Mutating a nanobody against a Sulfobacillus isomerase

The starting design is a 114-residue nanobody set against the 1-(5-phosphoribosyl)-5-[(5-phosphoribosylamino)methylideneamino] imidazole-4-carboxamide isomerase of Sulfobacillus. Every structure and outcome here is computed, and none comes from a laboratory measurement.

Target sequence: MAALEVWPALDLLAGQVVRLTQGDYDRETRYADDPVALLETRLHCMPPRIHLIDLDGARRGEFTAWSVLQRLAVMGVRVEAGGGFRTMGAIDRALAHGAERVILGTRLLSDAHFAQAALRHFGASRLVASLDVRHGRAQVQGWLEEGADALDTWDTLWQVGYRLVNVTDISGDGTLRGLDEHFWQPWTKVPGNVGAGGGIASPDDLRRLESWGIPRAVVGKAWLEGQIDLKEVIPC

Starting nanobody: QVQLVESGGGLVQAEGSLRLSCLVSGDISGVIYMGWYRQAPGKQREFVARIWKDGFTLYADSVRGRFTISKDNSKKTLYLQMGSLQPEDTAVYYCRLRLDDIYWGQGTQVTVSS

Predicted complex (target, then binder):
């Protein structure tokens, strides 16, 4: 079986490490003032991979967490960065700051010309489509509007040339309720490299993703609160 | 050359039933999934049901429990059994095939009267 690649999540709001329950800014839990210090304290080393989300950037449409991105990259961490990447210049800057790849959401889902241009300019290995899914539909502009069918949306992006997708089960995100098998079954059947997020609560959930052939897991609340010990699931 | 031909549409009273068929011609050995979509007047085309090559099925929330998608590989035919029909189900129903590209049928009209 192919090994599951675990990506610990750091969501930043006002520079602090947080998690939102089901994407709700009124249901915030705060974990640390400095994301790099948090990693050093918990792991006594730097993890090989980080999923970095700028929640301020996501709301404003302009990535702001440049210092954290650069600090992680200088320390040798593979970073996928998201939150507010709405322009070619912002993507270029993130890669120049050492991001391995950039996570694209709202602009990608609403602008086919942008989606094609970004792919042509940066290449498939540097771009991750982000689908936040509720009731089988990809959500746009955060999670306030429902979009097109999520599987059709990925199918379209795959045909354009996208190869990496992060799929978030919104109902499970930030909840520690465990994986929803019914939600994930269709995603085991799509082409491409799928990263699963939302509801991951234990090492058993990671083993289930691996058994289903899903190649990546994005783990937030469970590592921050200790249900998953990162030292047991990533090399450090 | 892949072609899809829908049939079985018509007028039916609320709470009635209807069975749609989609006859597929051409080489579909690489099919990923087949599905049904619908488009009501003035609305965008929407997903109804999918069936994958291995038989796994998925339904839109609005039809789950009332509609059943199935296929007969020997007859190269996709089916949609529609039960408990409501006026809101009135639409043109399209067969869709996902292969190397996406293929659509011409559609068949379903009208549910109250």
């Amino acid at each position: 079986m192919a090994a599951l690649e675990v990506w610990p999540a750091l969501d930043l709001l006002a520079g602090q490490v947080v998690r939102l329950t089901q994407g709700d800014y009124d249901r915030e839990t705060r974990y640390a003032d400095d994301p790099v210090a948090l990693l050093e304290t918990r792991l006594h080393c730097m993890p090989p991979r980080i999923h970095l989300i700028d929640l301020d950037g996501a709301r404003r449409g302009e990535f702001t967490a440049w210092s954290v991105l650069q600090r992680l990259a200088v320390m040798g961490v593979r970073v996928e960065a998201g939150g507010g990447f709405r322009t070619m210049g912002a993507i270029d800057r993130a890669l120049a700051h050492g991001a391995e790849r950039v996570i694209l959401g709202t602009r990608l889902l609403s602008d086919a010309h942008f989606a094609q241009a970004a792919l042509r300019h940066f290449g498939a290995s540097r771009l991750v489509a982000s689908l936040d899914v509720r009731h089988g539909r990809a959500q746009v502009q955060g999670w306030l509007e429902e979009g097109a069918d999520a599987l059709d949306t990925w199918d379209t992006l795959w045909q354009v040339g996208y190869r990496l997708v992060n799929v978030t089960d919104i109902s499970g995100d930030g909840t520690l309720r465990g994986l929803d098998e019914h939600f994930w079954q269709p995603w085991t059947k799509v082409p491409g490299n799928v990263g699963a997020g939302g509801g991951i609560a234990s090492p058993d959930d990671l083993r289930r993703l691996e058994s289903w052939g899903i190649p990546r897991a994005v783990v937030g609340k469970a590592w921050l609160e200790g249900q998953i010990d990162l030292k047991e699931v990533i090399p450090c | 050359q892949v072609q899809l031909v829908e049939s079985g549409g018509g007028l039916v009273q609320a709470e009635g039933s209807l069975r749609l068929s989609c006859l597929v011609s051409g080489d579909i050995s690489g099919v990923i999934y087949m599905g049904w979509y619908r488009q009501a007047p003035g609305k965008q085309r929407e997903f109804v049901a999918r069936i994958w090559k291995d038989g796994f099925t998925l339904y839109a929330d609005s039809v789950r429990g009332r509609f059943t998608i199935s296929k007969d590989n020997s007859k190269k035919t996709l089916y949609l059994q529609m039960g408990s029909l409501q006026p809101e189900d009135t639409a043109v129903y399209y067969c869709r095939l996902r292969l190397d590209d996406i293929y659509w049928g011409q559609g068949t009209q379903v009208t549910v009267s109250s």

Residues are numbered sequentially along each chain, not by an antibody scheme. The nanobody sits on a mostly helical surface. Its Y33, Y37, F47, R50, R96 and R98 gather around an acidic strip formed by the target's D149, D152 and D155. Its CDR2 residues W52, D54, F56 and L58 cover a neighbouring patch made of the target's L151, Q185, P186 and K189. All mutations are in the nanobody, and each step is made on, and compared with, the best design so far.

Problem 1. I102 in CDR3 only grazes the target's D155. What is the predicted binding consequence of I102→P?

Solution. Greatly reduced binding is predicted, and the variant cannot be placed reliably on the target. So light a contact hardly explains this. Proline lacks a backbone NH and restricts the chain, so it may distort CDR3.

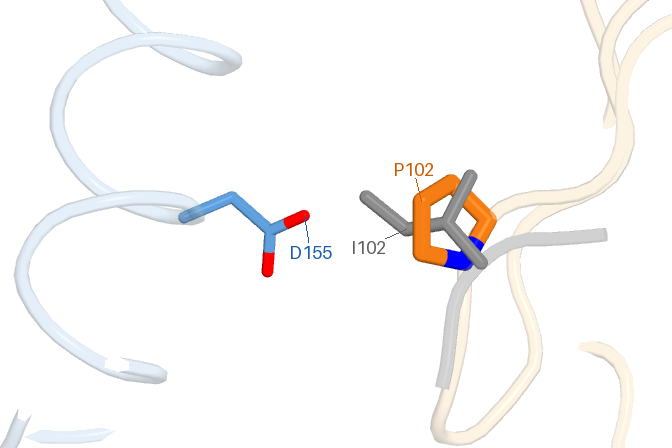
I102→P near the target's D155, with the old side chain gray, the new one orange and target residues blue. Dashes in these pictures mark polar contacts in a single prediction; the text goes by what most predictions agree on, which may be fewer bonds.

Problem 2. D54 in CDR2 forms a salt bridge with the target's K189. Would D54→Q be expected to tighten or loosen the grip?

Solution. Loosen it sharply, with no dependable binding mode emerging. Glutamine can hydrogen-bond but is neutral, which suggests that the negative charge facing K189 matters.

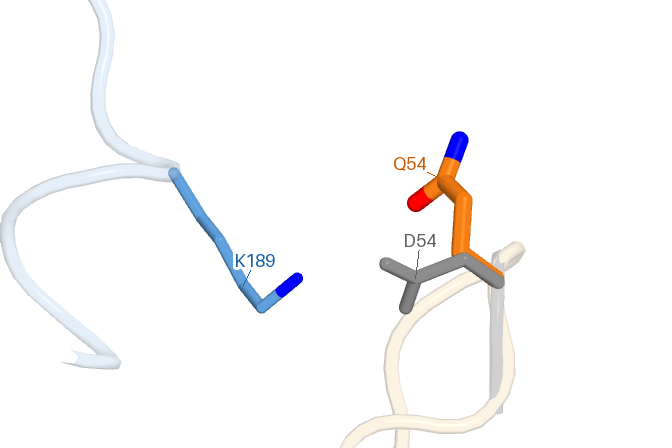
D54→Q, laid onto the earlier design's pose, with the target's K189.

Problem 3. F56 in CDR2 rests against the target's Q185, P186 and K189. Is the nanobody predicted to bind better with F56→L?

Solution. No, far worse, and its position on the target becomes uncertain. Leucine is hydrophobic too, but probably cannot replace a flat ring spread over the proline and its neighbours.

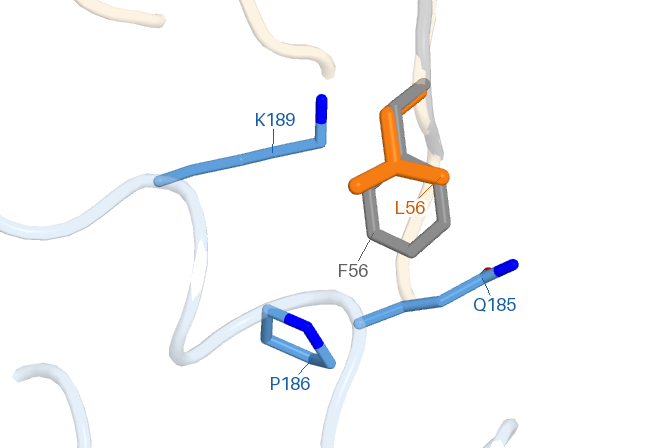
F56→L, laid onto the earlier design's pose, with the target's Q185, P186 and K189.

Problem 4. R98 in CDR3 lies against the target's D155 and forms a salt bridge with it. Would R98→K count as affinity-maturing in the prediction?

Solution. No, it badly erodes predicted affinity and leaves no trustworthy complex. The charge is unchanged, so this site seems to need arginine's reach or its broad guanidinium group.

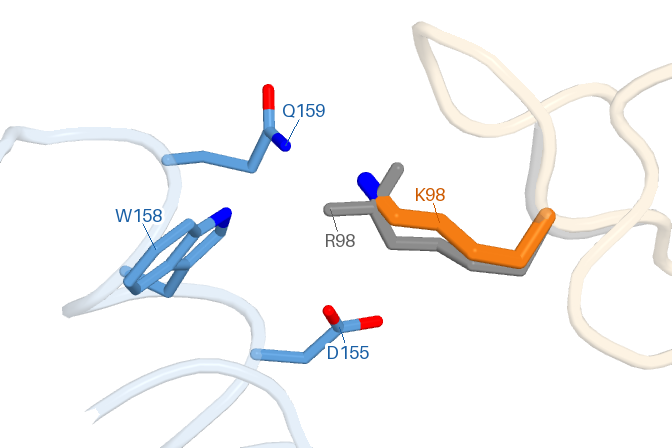
R98→K, laid onto the earlier design's pose, with the target's D155, W158 and Q159.

Problem 5. L58 in CDR2 touches the target's P186. After L58→E, is the nanobody expected to bind more or less avidly?

Solution. Apparently neither; predicted binding looks unchanged. Glutamate still touches P186, perhaps using its carbon stem while the charge stays in water. The starting design remains the best so far.

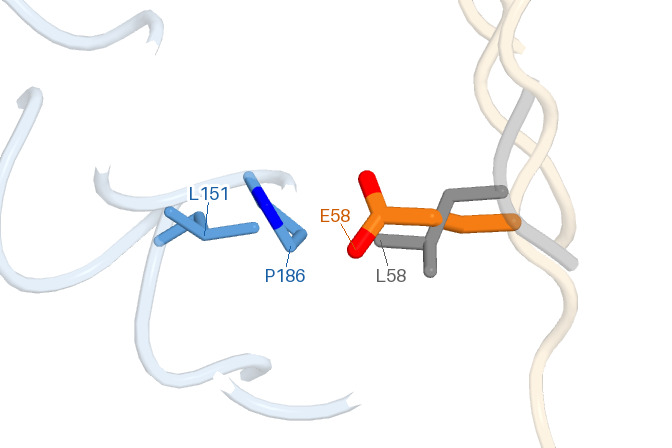
L58→E with the target's L151 and P186.

Problem 6. R96 in CDR3 forms salt bridges with the target's D152 and D155. How does R96→Y affect computed binding?

Solution. Computed binding is much reduced, and the nanobody finds no convincing placement. A bulky neutral ring cannot balance the aspartates, so the lost positive charge is a likely cause.

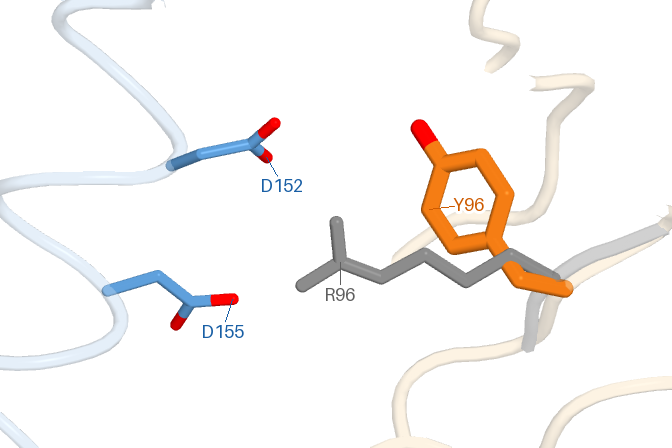
R96→Y, laid onto the earlier design's pose, with the target's D152 and D155.

Problem 7. W52 in CDR2 lies against the target's L151 and K189. Would W52→F tighten or loosen the modelled grip?

Solution. Tighten it greatly, and this variant becomes the best design so far. F52 keeps K189 and trades L151 for P186. Elsewhere, the nanobody's I32 meets the target's P191, its F56 reaches H182, and its D101 hydrogen-bonds to Q159. The smaller ring may let the whole binding face settle closer.

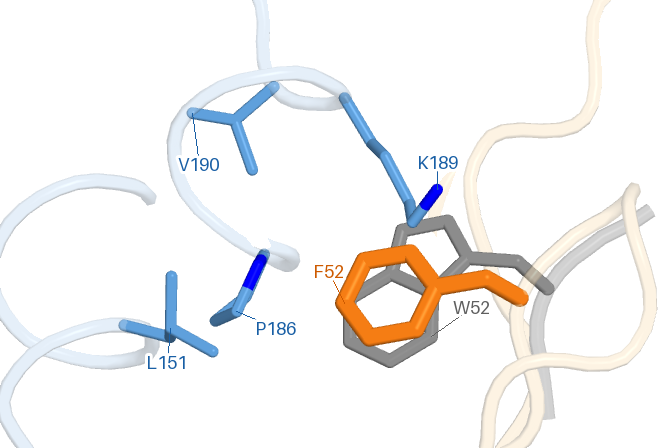
W52→F with the target's L151, P186, K189 and V190.

Problem 8. In the design carrying F52, R96 in CDR3 bridges to the target's D152 and D155. Is predicted binding better with R96→K?

Solution. Yes, better, and K96 is carried forward with F52. Lysine keeps the same salt bridges, and the nanobody's I102 now rests against D155. Together with the tyrosine result, this suggests that position 96 needs a positive charge and that a slimmer one fits best. The same swap is costly at 98, so each arginine has to be judged in its own setting.

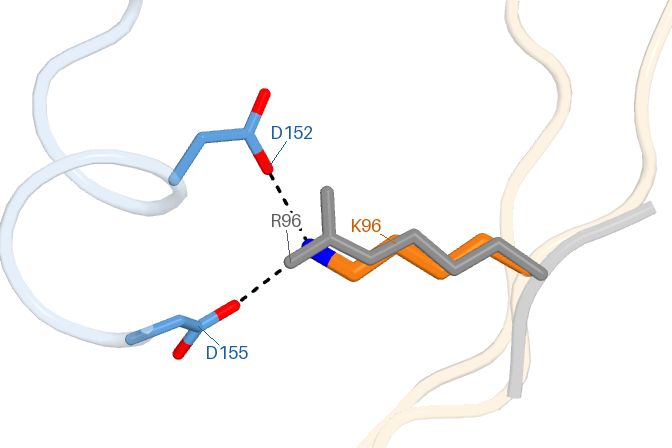
R96→K with the target's D152 and D155.

Problem 9. R50 in CDR2 forms salt bridges with the target's D149 and D152 and touches L151. Would R50→M be expected to mature affinity?

Solution. No, predicted affinity falls steeply, and no reliable docking remains. Methionine could suit L151 but offers the aspartates no charge, so the salt bridges are probably arginine's main contribution.

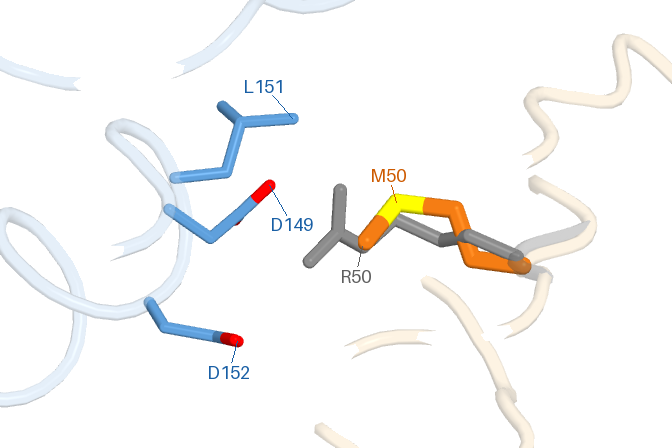
R50→M, laid onto the earlier design's pose, with the target's D149, L151 and D152.

Problem 10. Y33 in CDR1 hydrogen-bonds to the target's D155 and presses against it. After Y33→H, is modelled binding more or less avid?

Solution. Far less avid, it seems. Histidine keeps a hydrogen bond to D155 but loses the packing. Tyrosine's larger ring and longer reach appear to supply a fit that the bond alone does not.

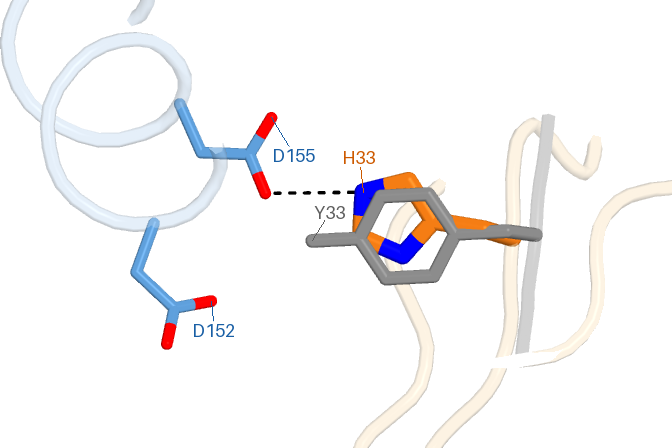
Y33→H with the target's D152 and D155.

Problem 11. F56 in CDR2 now covers the target's H182, Q185, P186 and K189. What is the predicted effect of F56→W on binding?

Solution. Predicted binding is essentially unaltered, and F56 stays. Tryptophan covers the same residues, while the nanobody's L58 loses touch with P186. Either aromatic ring seems to serve, with no benefit from the extra size.

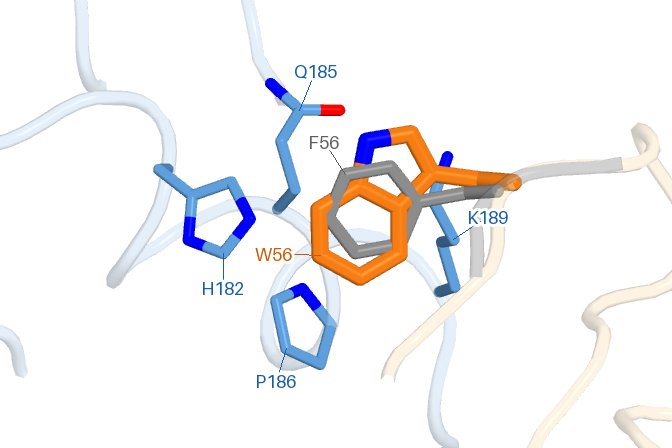
F56→W with the target's H182, Q185, P186 and K189.

Problem 12. I102 in CDR3 now lies against the target's D155 and Q159. Would I102→T tighten or loosen the predicted grip?

Solution. Neither, likely, and I102 stays. Threonine gives up the packing and hydrogen-bonds to Q159, while the nanobody's D101 loses its own bond to that residue. The gain and losses may simply cancel.

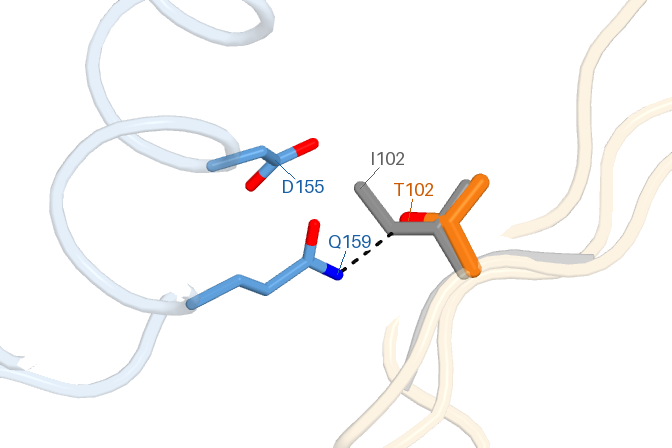
I102→T with the target's D155 and Q159.

Problem 13. L58 in CDR2 still touches the target's P186. Is the nanobody computed to bind better with L58→W?

Solution. No, about the same, so L58 is kept. Tryptophan reaches the target's H182 and F183 as well as P186, and the nanobody's F52 picks up L151. The added contacts bring no clear gain. Since glutamate is also tolerated, this position seems to contribute little.

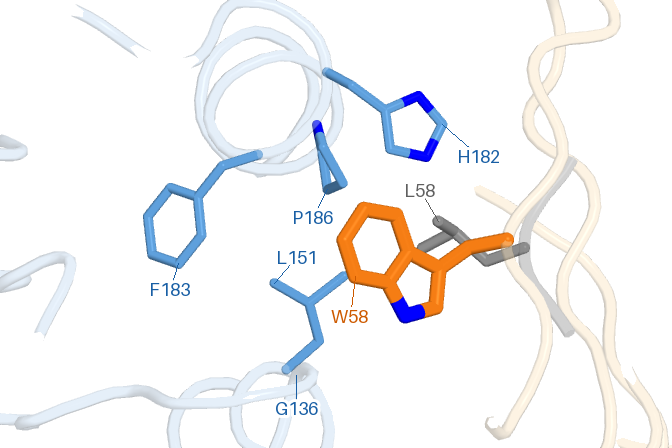
L58→W with the target's G136, L151, H182, F183 and P186.

Problem 14. I32 in CDR1 sits against V190 and P191 in a target loop. Would I32→Y be an affinity-maturing change in the model?

Solution. No, predicted affinity stays flat, and I32 is retained. Tyrosine covers the same residues. The nanobody's Y33 shifts its packing from D155 to V190, and its D100 gains a backbone hydrogen bond with the target's W158. The ring apparently covers this nonpolar spot about as well as isoleucine.

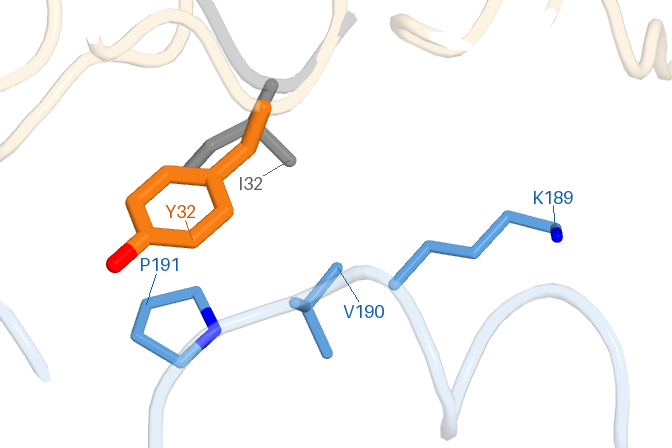
I32→Y with the target's K189, V190 and P191.

Problem 15. F56 in CDR2 spans the target's H182, Q185, P186 and K189. After F56→Q, is the nanobody predicted to bind more or less avidly?

Solution. Much less avidly, it seems. Glutamine hydrogen-bonds to K189 but gives up the packing across the patch. With leucine also costly and tryptophan tolerated, the likely requirement is an aromatic face.

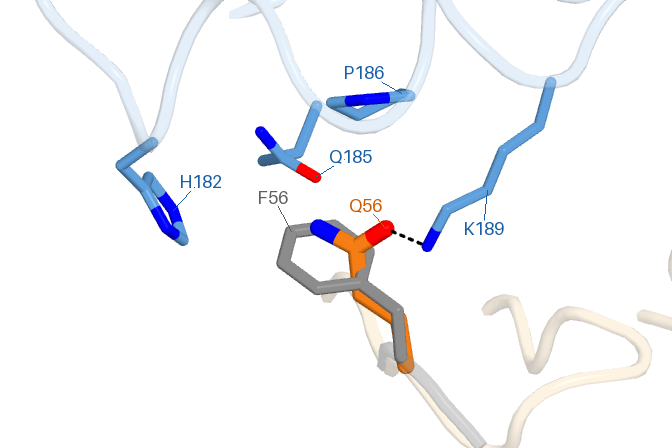
F56→Q with the target's H182, Q185, P186 and K189.

Problem 16. I32 in CDR1 leans on the target's V190 and P191. What does I32→T do to expected binding?

Solution. Expected binding is greatly reduced. Threonine loses V190 and P191 and only brushes K189. It is probably too short and polar to cover a spot that both isoleucine and tyrosine can fill.

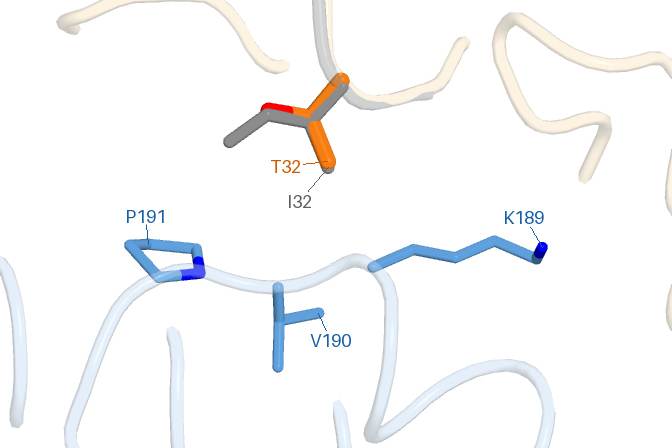
I32→T with the target's K189, V190 and P191.

Problem 17. I102 in CDR3 contacts the target's D155 and Q159. Would I102→R tighten or loosen the computed grip?

Solution. Loosen it, so I102 stays. Arginine keeps those contacts and hydrogen-bonds to the target's T156, but forms no salt bridge. The nanobody's D101 loses its bond to Q159, while its D100 gains a backbone one. These contacts do not clearly explain the decline, though another positive charge near K96 and R98 may be unfavorable.

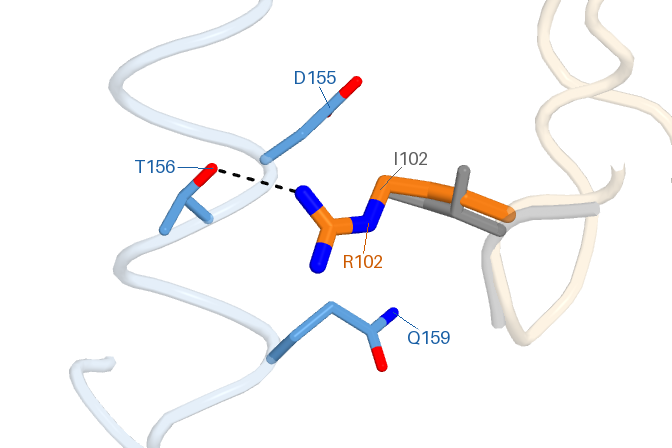
I102→R with the target's D155, T156 and Q159.

The best design overall carries W52→F and R96→K. It is predicted to bind far better than the starting nanobody, and its interface is modelled with confidence.

Final nanobody: QVQLVESGGGLVQAEGSLRLSCLVSGDISGVIYMGWYRQAPGKQREFVARIFKDGFTLYADSVRGRFTISKDNSKKTLYLQMGSLQPEDTAVYYCKLRLDDIYWGQGTQVTVSS

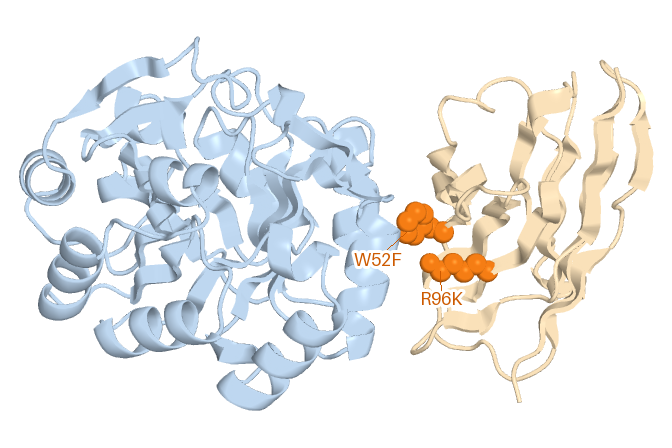
The whole final complex, with the target pale blue, the nanobody pale orange and the side chains that differ from the start as orange spheres.

The predictions favor a binder that meets the target's D149, D152 and D155 with positive charges of the proper shape: arginine at 50 and 98, and lysine at 96. Tyrosine at 33 is favored for both bonding to and resting on D155. The nanobody's framework residues Y37 and F47 also contact this strip, but are untested.

Around the target's P186 and K189, the predictions favor phenylalanine over tryptophan at 52, an acidic residue at 54, and an aromatic ring at 56. The target's V190 and P191 call for a sizeable, largely nonpolar side chain at 32, such as isoleucine or tyrosine. Position 58 is permissive, and 102 accepts isoleucine or threonine.

The predictions argue against neutralizing the salt bridges, shrinking the side chain at 32 or 33, giving up the ring at 56, or placing proline or arginine at 102. Extra contacts alone do not ensure better predicted binding. On this surface the gains come from slightly smaller side chains that keep the same chemistry, and only at positions 52 and 96.